Designing a minibinder for bacterial 50S ribosomal protein L29

Target sequence: MSRFIGGSAGAMAREIAEGFIIVTQNTLRRFTPEELRQLQFEIDKLLTALRAEQSPTDDPLTVQKRNRKISRLTQVTQIVQTLLQQRRG

Starting binder sequence: SAKRFLKILRELKKLLQRFAKEGEDADDVVEQIMQFLDNVEEDAKNDEEFRRRAEERLTFYMEEFAEHIEDEEDKQKFINEFRAILSQ

Structure prediction before any mutation:
């Protein structure tokens, strides 16, 4: 049932942001369209939260860590959307 | 400390490289672990809690790779060595 590394789509999205889970197309090839949509939903939630945290007064290390998390989540979004496009049926 | 953790990461990379050819169908897992090690190196320099969480994930990945080693003696040697590196 659960293919989500970390036990849930939310946990997997958080681990992706932290850089602990490296996602490739092979990582997600066994996911169903519904699992892919669940993962994308949790990624979008994190992206929204991360962008809402941005402040001009953040120190450089905080900015760098947040930008890396956004980059990792955005990269996985591209993979998920490609796979969903291929599996519309 | 950050310095000790970075040394552990370097030693684990070398260990994984030594055993990579003993893993059956493990190229993707090896590549994922190598990328994971690079990612945690970037963030581990200034965050002790992050380093603790990374060690838990390291154990997961190393045990996952060990399941790709068919020879039980080599598998146990790999497990013993990675645990020795983590406990230094």
């Amino acid at each position: 049932m659960s293919r989500f590394i970390g036990g849930s789509a939310g946990a997997m999205a958080r681990e992706i942001a932290e850089g602990f889970i490296i996602v490739t197309q092979n990582t997600l090839r066994r996911f169903t369209p519904e699992e892919l949509r669940q993962l994308q939903f949790e990624i979008d939630k994190l992206l929204t939260a991360l962008r809402a945290e941005q402040s001009p007064t953040d120190d450089p290390l905080t900015v760098q860590k947040r930008n890396r998390k956004i980059s990792r989540l955005t990269q996985v979004t591209q993979i998920v959307q490609t796979l969903l496009q291929q599996r519309r049926g | 400390s950050a310095k000790r953790f970075l040394k552990i990461l370097r030693e684990l990379k070398k260990l994984l490289q030594r055993f990579a050819k003993e893993g059956e169908d493990a190229d993707d897992v090896v590549e994922q672990i190598m990328q994971f090690l690079d990612n945690v190196e970037e963030d581990a320099k200034n965050d002790e809690e992050f380093r603790r969480r990374a060690e838990e994930r390291l154990t997961f990945y190393m045990e996952e790779f060990a399941e790709h080693i068919e020879d039980e003696e080599d598998k146990q040697k790999f497990i013993n060595e990675f645990r020795a590196i983590l406990s230094q």

All structures and outcomes here are computed predictions, untested by experiment.

Problem 1. The starting binder is the current lead. What does D28E/F36V/D43N/R53K do to it?

Solution. The modelled interaction gets weaker, and the mutations are dropped. Three lie in helix 2 and R53K in helix 3, but neither design docks reliably, so no contacts explain the result.

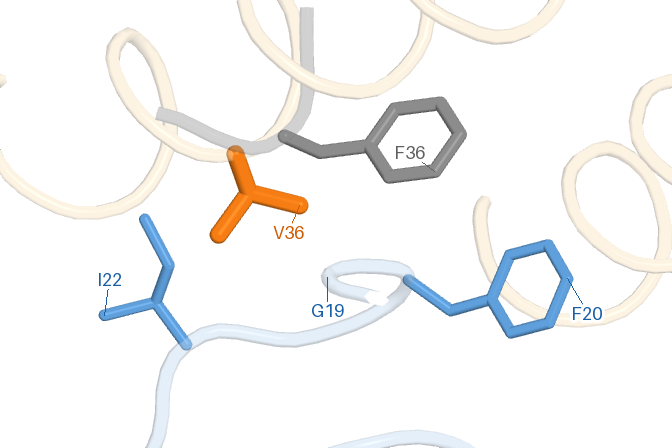
F36V is shown near target G19, F20 and I22, with the old side chain gray, the new one orange and target residues blue. The close-ups each come from a single predicted structure, whose polar contacts are dashed; the discussion ignores those that don't recur across predictions.

Problem 2. How does the starting binder fare with F36M/N39D/D43L in helix 2 and A54L in helix 3?

Solution. This set is predicted to destabilize the complex and is discarded. The binder still has no dependable placement from which to read a cause.

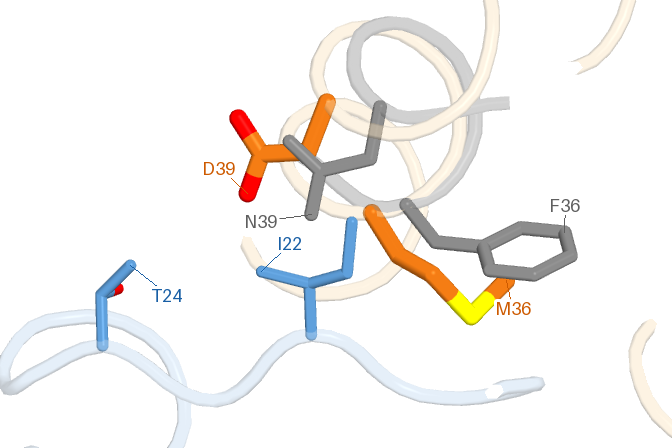
N39D and F36M appear near target I22 and T24, with the old binder overlaid on the new pose.

Problem 3. What happens with D28E alone?

Solution. The modelled interface improves, making this the current lead. The binder now docks in a definite position, with its E28 resting against target T24 and hydrogen bonding to it. Glutamate keeps aspartate's charge but is one carbon longer, which probably supplies the reach.

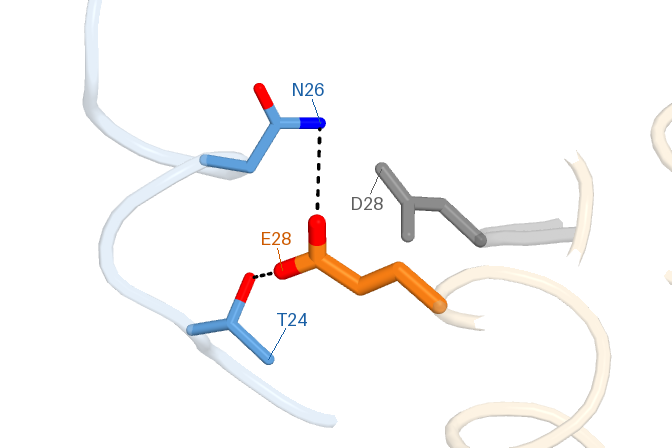
D28E is shown beside target T24 and N26.

Problem 4. What follows from A2L, in helix 1?

Solution. The modelled interaction weakens, so alanine stays. Neither side chain holds a target contact, suggesting an indirect effect. Elsewhere, binder D43 gains a salt bridge to target R72, while binder A54 and R57 lose contact with target F20.

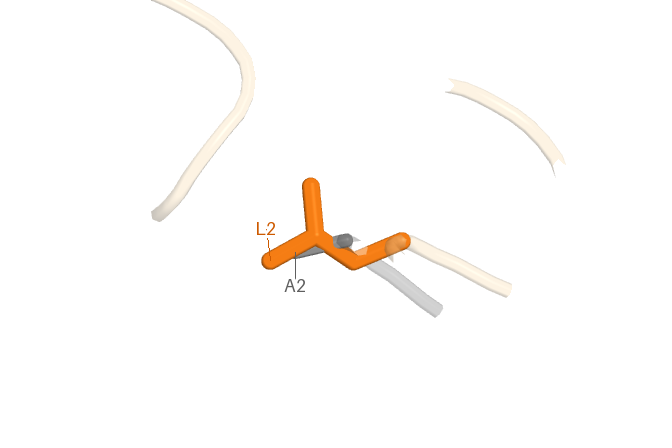
A2L is shown with no target residue close enough to draw.

Problem 5. How does the complex respond to R57A, in helix 3?

Solution. The mutation is predicted to destabilize it severely and is dropped. Binder R57 forms a salt bridge with target E15 and lies against target F20. Alanine offers neither the charge nor the long chain, which may be why docking becomes uncertain.

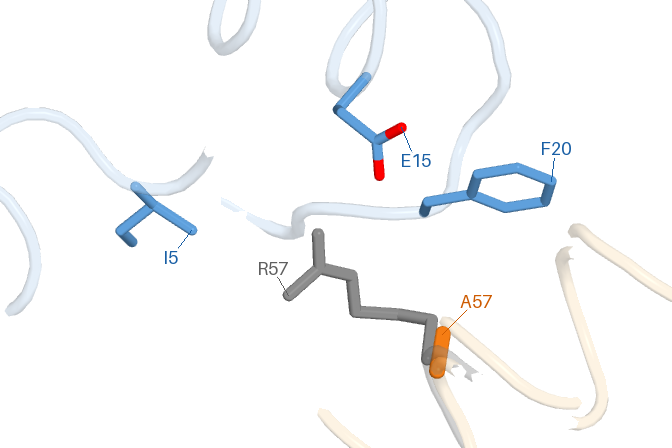
R57A is overlaid on the earlier pose, near target I5, E15 and F20.

Problem 6. What does E28L/Q32L/D43Q/A54Q do across helices 2 and 3?

Solution. The modelled interface deteriorates, and the current lead stands. Binder L28 loses hold of target T24. Binder Q32 hydrogen bonds to target T27 and the I22 backbone, whereas L32 only grazes I22. In a shifted pose, binder Q43 trades a salt bridge with target R68 for contact with target F20, whose backbone now hydrogen bonds to binder Q54. The lost polar contacts seem to outweigh the gains, though no mutation is isolated.

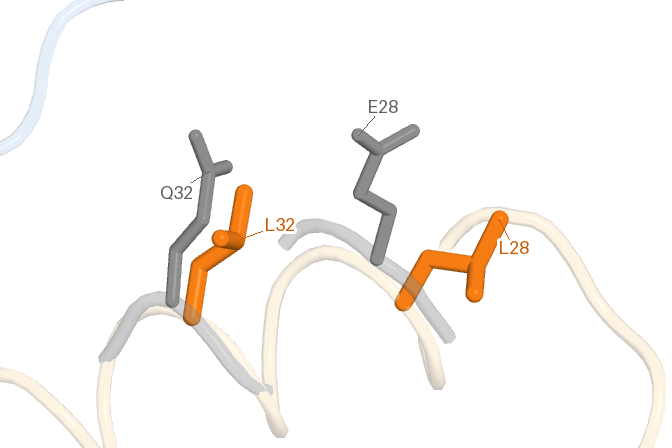
Q32L and E28L are shown with the old binder overlaid on the new pose and no target residue nearby.

Problem 7. What is the effect of E28Y?

Solution. The modelled interaction gets much weaker, so glutamate stays. The hydrogen bond to target T24 gives way to uncertain docking. Tyrosine can hydrogen bond too, but its bulky, neutral ring appears a poor substitute for a carboxylate.

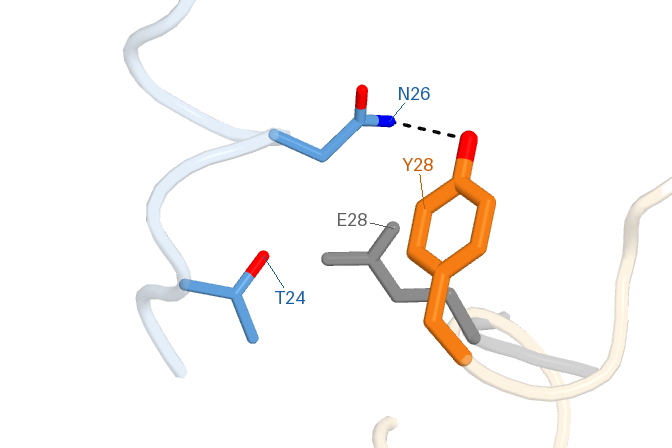
E28Y is drawn with target T24 and N26.

Problem 8. How does F50V, in helix 3, fare?

Solution. It is predicted to destabilize the complex and is not kept. Binder F50 sits against target F20, which the smaller valine hardly reaches. Binder A54 and R57 also lose F20, and new salt bridges from binder D43 and D47 to target R72 and K65, respectively, apparently cannot compensate.

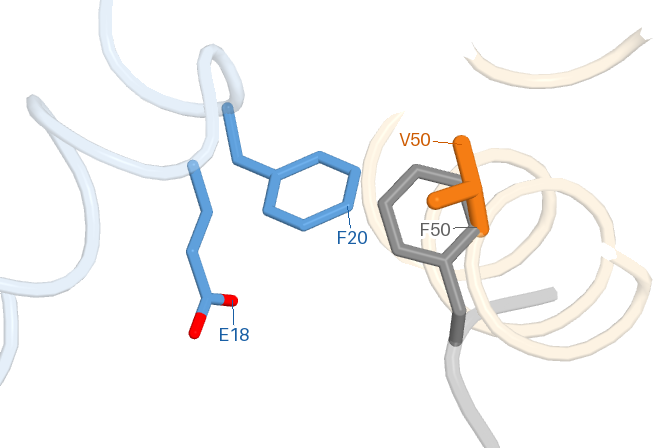
F50V appears beside target E18 and F20.

Problem 9. What comes of Q32S/Q35L/D43R, all in helix 2?

Solution. The modelled interface deteriorates sharply, and the set is dropped. In the current lead, binder Q32 and Q35 touch target I22, and binder D43 pairs with target R68; the variant has no reliable placement. Arginine facing arginine plausibly repels, but the other mutations may contribute.

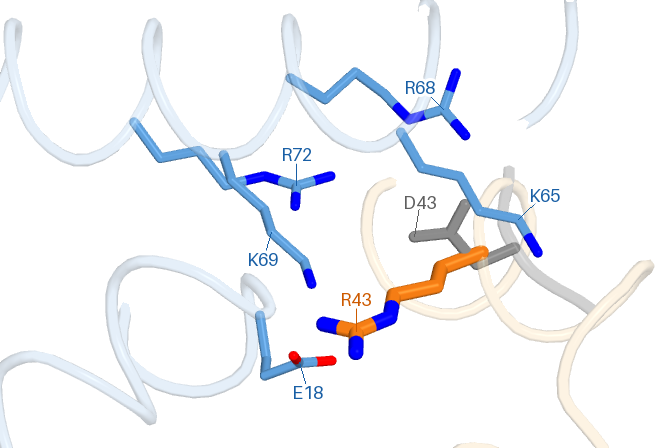
D43R is overlaid on the earlier pose, near target K65, R68 and R72.

Problem 10. What does E28F/N39R/F50Y do?

Solution. It is predicted to destabilize the complex greatly and is discarded. Docking becomes uncertain after three contact sites change together: binder E28 at target T24, binder F50 at target F20, and binder N39, which hydrogen bonds to the target G19 backbone and touches target R72. This round cannot separate their effects.

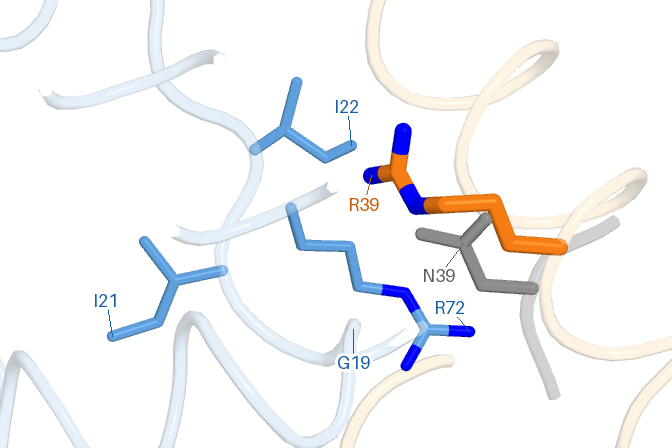
N39R is shown among target G19, I21, I22 and R72.

Problem 11. How does E28Q compare with the current lead?

Solution. The modelled interaction is far weaker, so E28 remains. Glutamine has similar length and could in principle hydrogen bond to target T24, yet the binder no longer docks reliably. Together with the aspartate result, this suggests that both charge and reach matter.

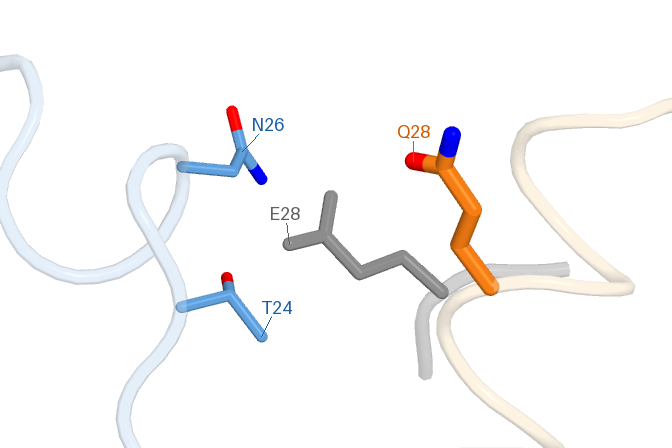
E28Q is overlaid on the earlier pose, beside target T24 and N26.

Problem 12. What happens with F50Y alone?

Solution. The modelled interaction gets much stronger, and this becomes the current lead. Tyrosine keeps a ring against target F20, touches target E18 and hydrogen bonds to its backbone, presumably through the added hydroxyl. Binder D43 and D47 gain salt bridges and E42 a backbone hydrogen bond, while binder E28, R57 and Y61 lose some contacts. The setback in round 10 therefore probably involves E28F, N39R or both.

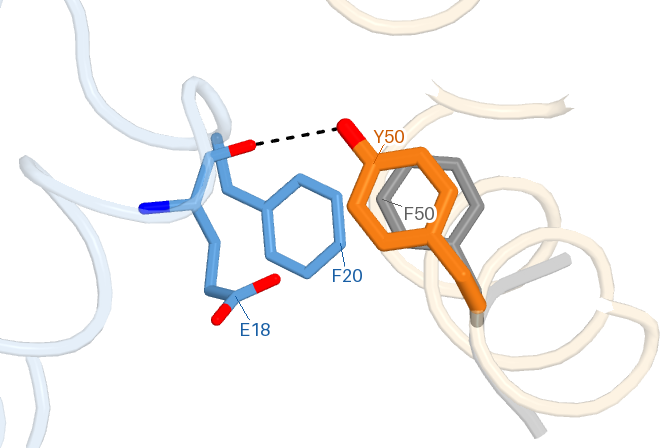
F50Y is drawn with target E18 and F20.

Problem 13. What does F60L, in helix 3, change?

Solution. It is predicted to stabilize the complex and is carried forward. Neither residue consistently touches the target, so contacts do not explain the gain.

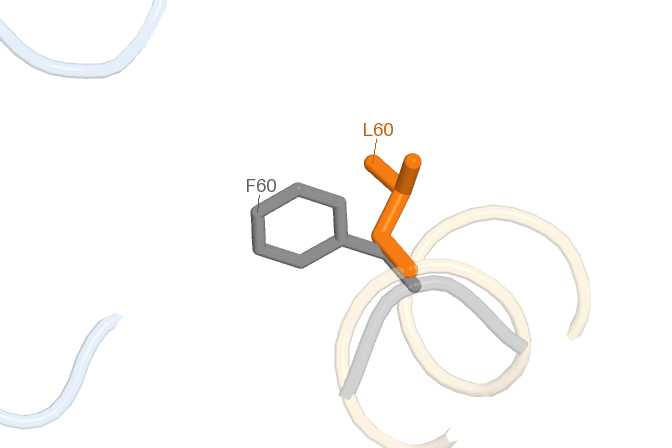
F60L is shown with no target residue within drawing range.

Problem 14. How does K7R/E42L/K45G/M62F fare?

Solution. The modelled interface improves, and all four join the current lead. In helix 2, binder L42 gives up a salt bridge to target R68 but keeps the packing and backbone hydrogen bond, so that charge pair seems dispensable. In the binder's loop, G45 loses a glancing contact with target K65. Binder positions 7 and 62 make no lasting contact, and the source of the gain is unclear.

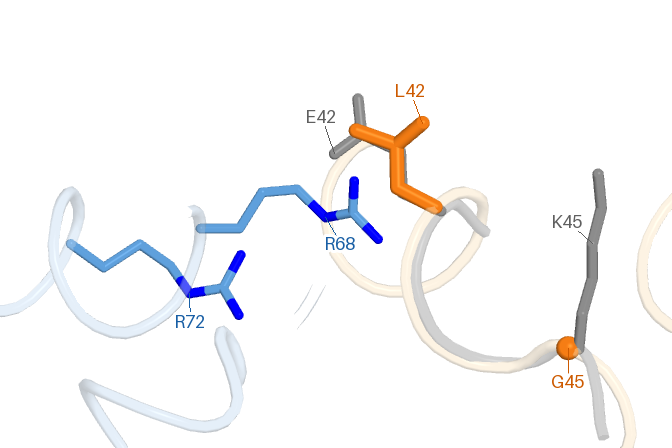
E42L and K45G appear near target R68 and R72.

Problem 15. What follows from F36V/D43E/R53E/Y61V?

Solution. The modelled interaction gets weaker, and none is kept. R53E replaces a salt bridge to target E15 with neighbouring negative charges, and Y61V removes a hydrogen bond to the target F20 backbone. These losses may outweigh binder E43's added salt bridge to target K65 and binder V36's new contact with target I22.

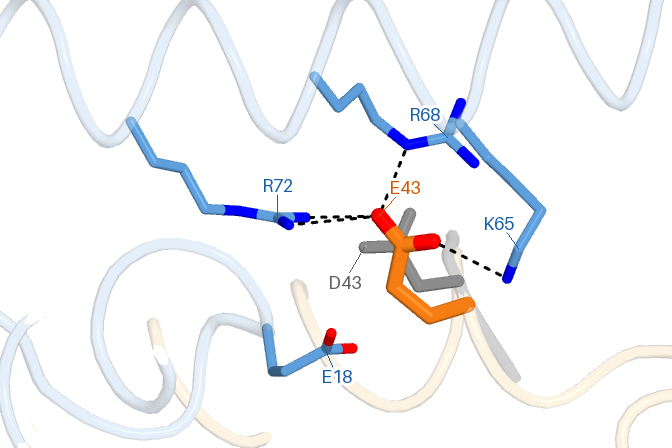
D43E is shown among target E18, K65, R68 and R72.

Problem 16. What is the effect of F36M/N46D/L58A?

Solution. The trio is predicted to stabilize the complex and enters the current lead. Binder F36 touches target F20, while the flexible M36 reaches both F20 and I22. Binder R57 gains packing against target F20 and I21, although binder A54 and Y61 lose contacts with F20. Better hydrophobic coverage is a plausible cause, but binder positions 46 and 58, which lack steady target contacts, could contribute indirectly.

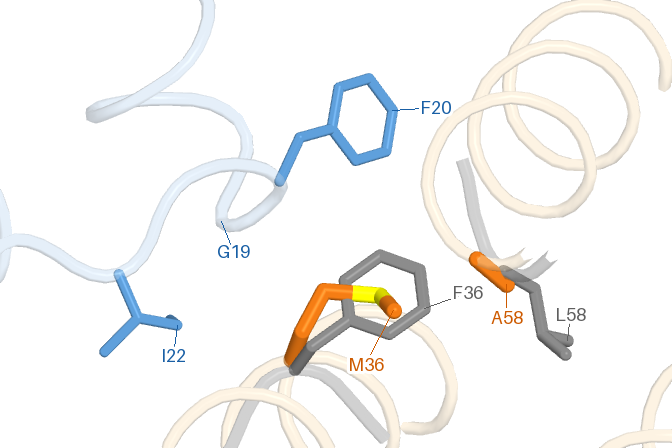
F36M and L58A are drawn with target G19, F20 and I22.

Problem 17. What comes of E28R/Y50L/R53I/R57H?

Solution. The modelled interface deteriorates severely, and the set is dropped. It reverses the charge facing target T24 and N26, removes the hydroxyl near target E18, and replaces both arginines paired with target E15. Any of these could contribute to the loss of reliable docking.

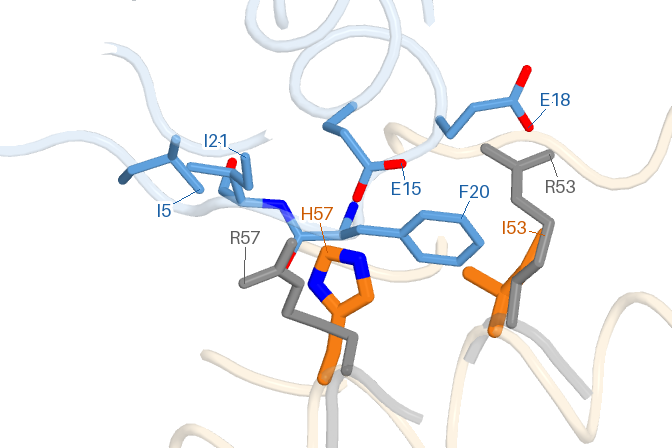
R57H and R53I are overlaid on the earlier pose, near target E15, E18, F20 and I21.

Problem 18. How does the complex respond to Y50D?

Solution. The modelled interaction becomes far weaker, so tyrosine stays. Aspartate loses the packing against target E18 and F20 and the backbone hydrogen bond. It also puts a negative charge beside E18, probably adding repulsion.

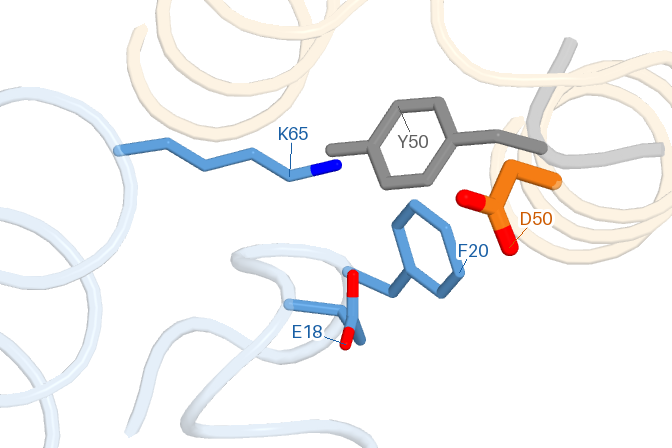
Y50D is shown near target E18, F20 and K65.

The best design comes from round 16 and carries K7R/D28E/F36M/E42L/K45G/N46D/F50Y/L58A/F60L/M62F. Its modelled interaction is far stronger than the starting binder's, and its interface is predicted with confidence.

Final binder sequence: SAKRFLRILRELKKLLQRFAKEGEDADEVVEQIMQMLDNVELDAGDDEEYRRRAEERATLYFEEFAEHIEDEEDKQKFINEFRAILSQ

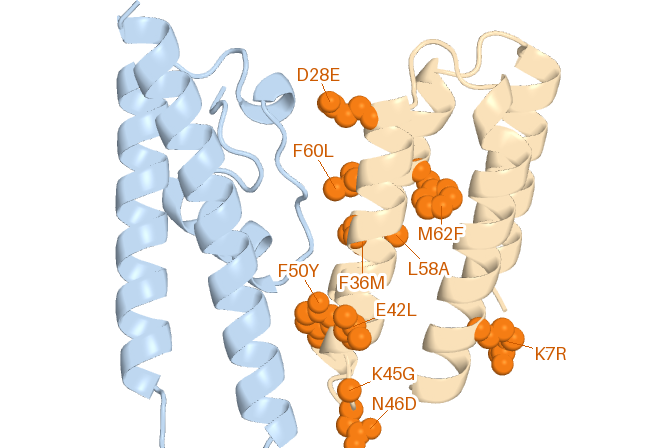
The final complex is shown with the target pale blue, the binder pale orange and side chains that differ from the start as orange spheres.

The predictions favor a binder whose helices 2 and 3 cover the target's hydrophobic loop residues F20, I21 and I22. Binder Q35, M36 and V40 provide packing, while binder Q32, N39 and Y61 hydrogen bond to the loop's backbone. Single mutations give the clearest preferences: glutamate at binder position 28 to reach target T24 and N26, tyrosine at 50 to meet target F20 and the E18 backbone, and arginine at 57 to pair with target E15 while lying against F20.

The modelled contacts also favor a positive side chain at binder position 53, facing target E15, and a negative one at 43, facing target R68 and R72, while leucine suffices at binder position 42. The predictions argue against shortening or neutralizing binder E28, placing small side chains at binder positions 50 or 57, and bringing like charges close to target E15, E18 or R68.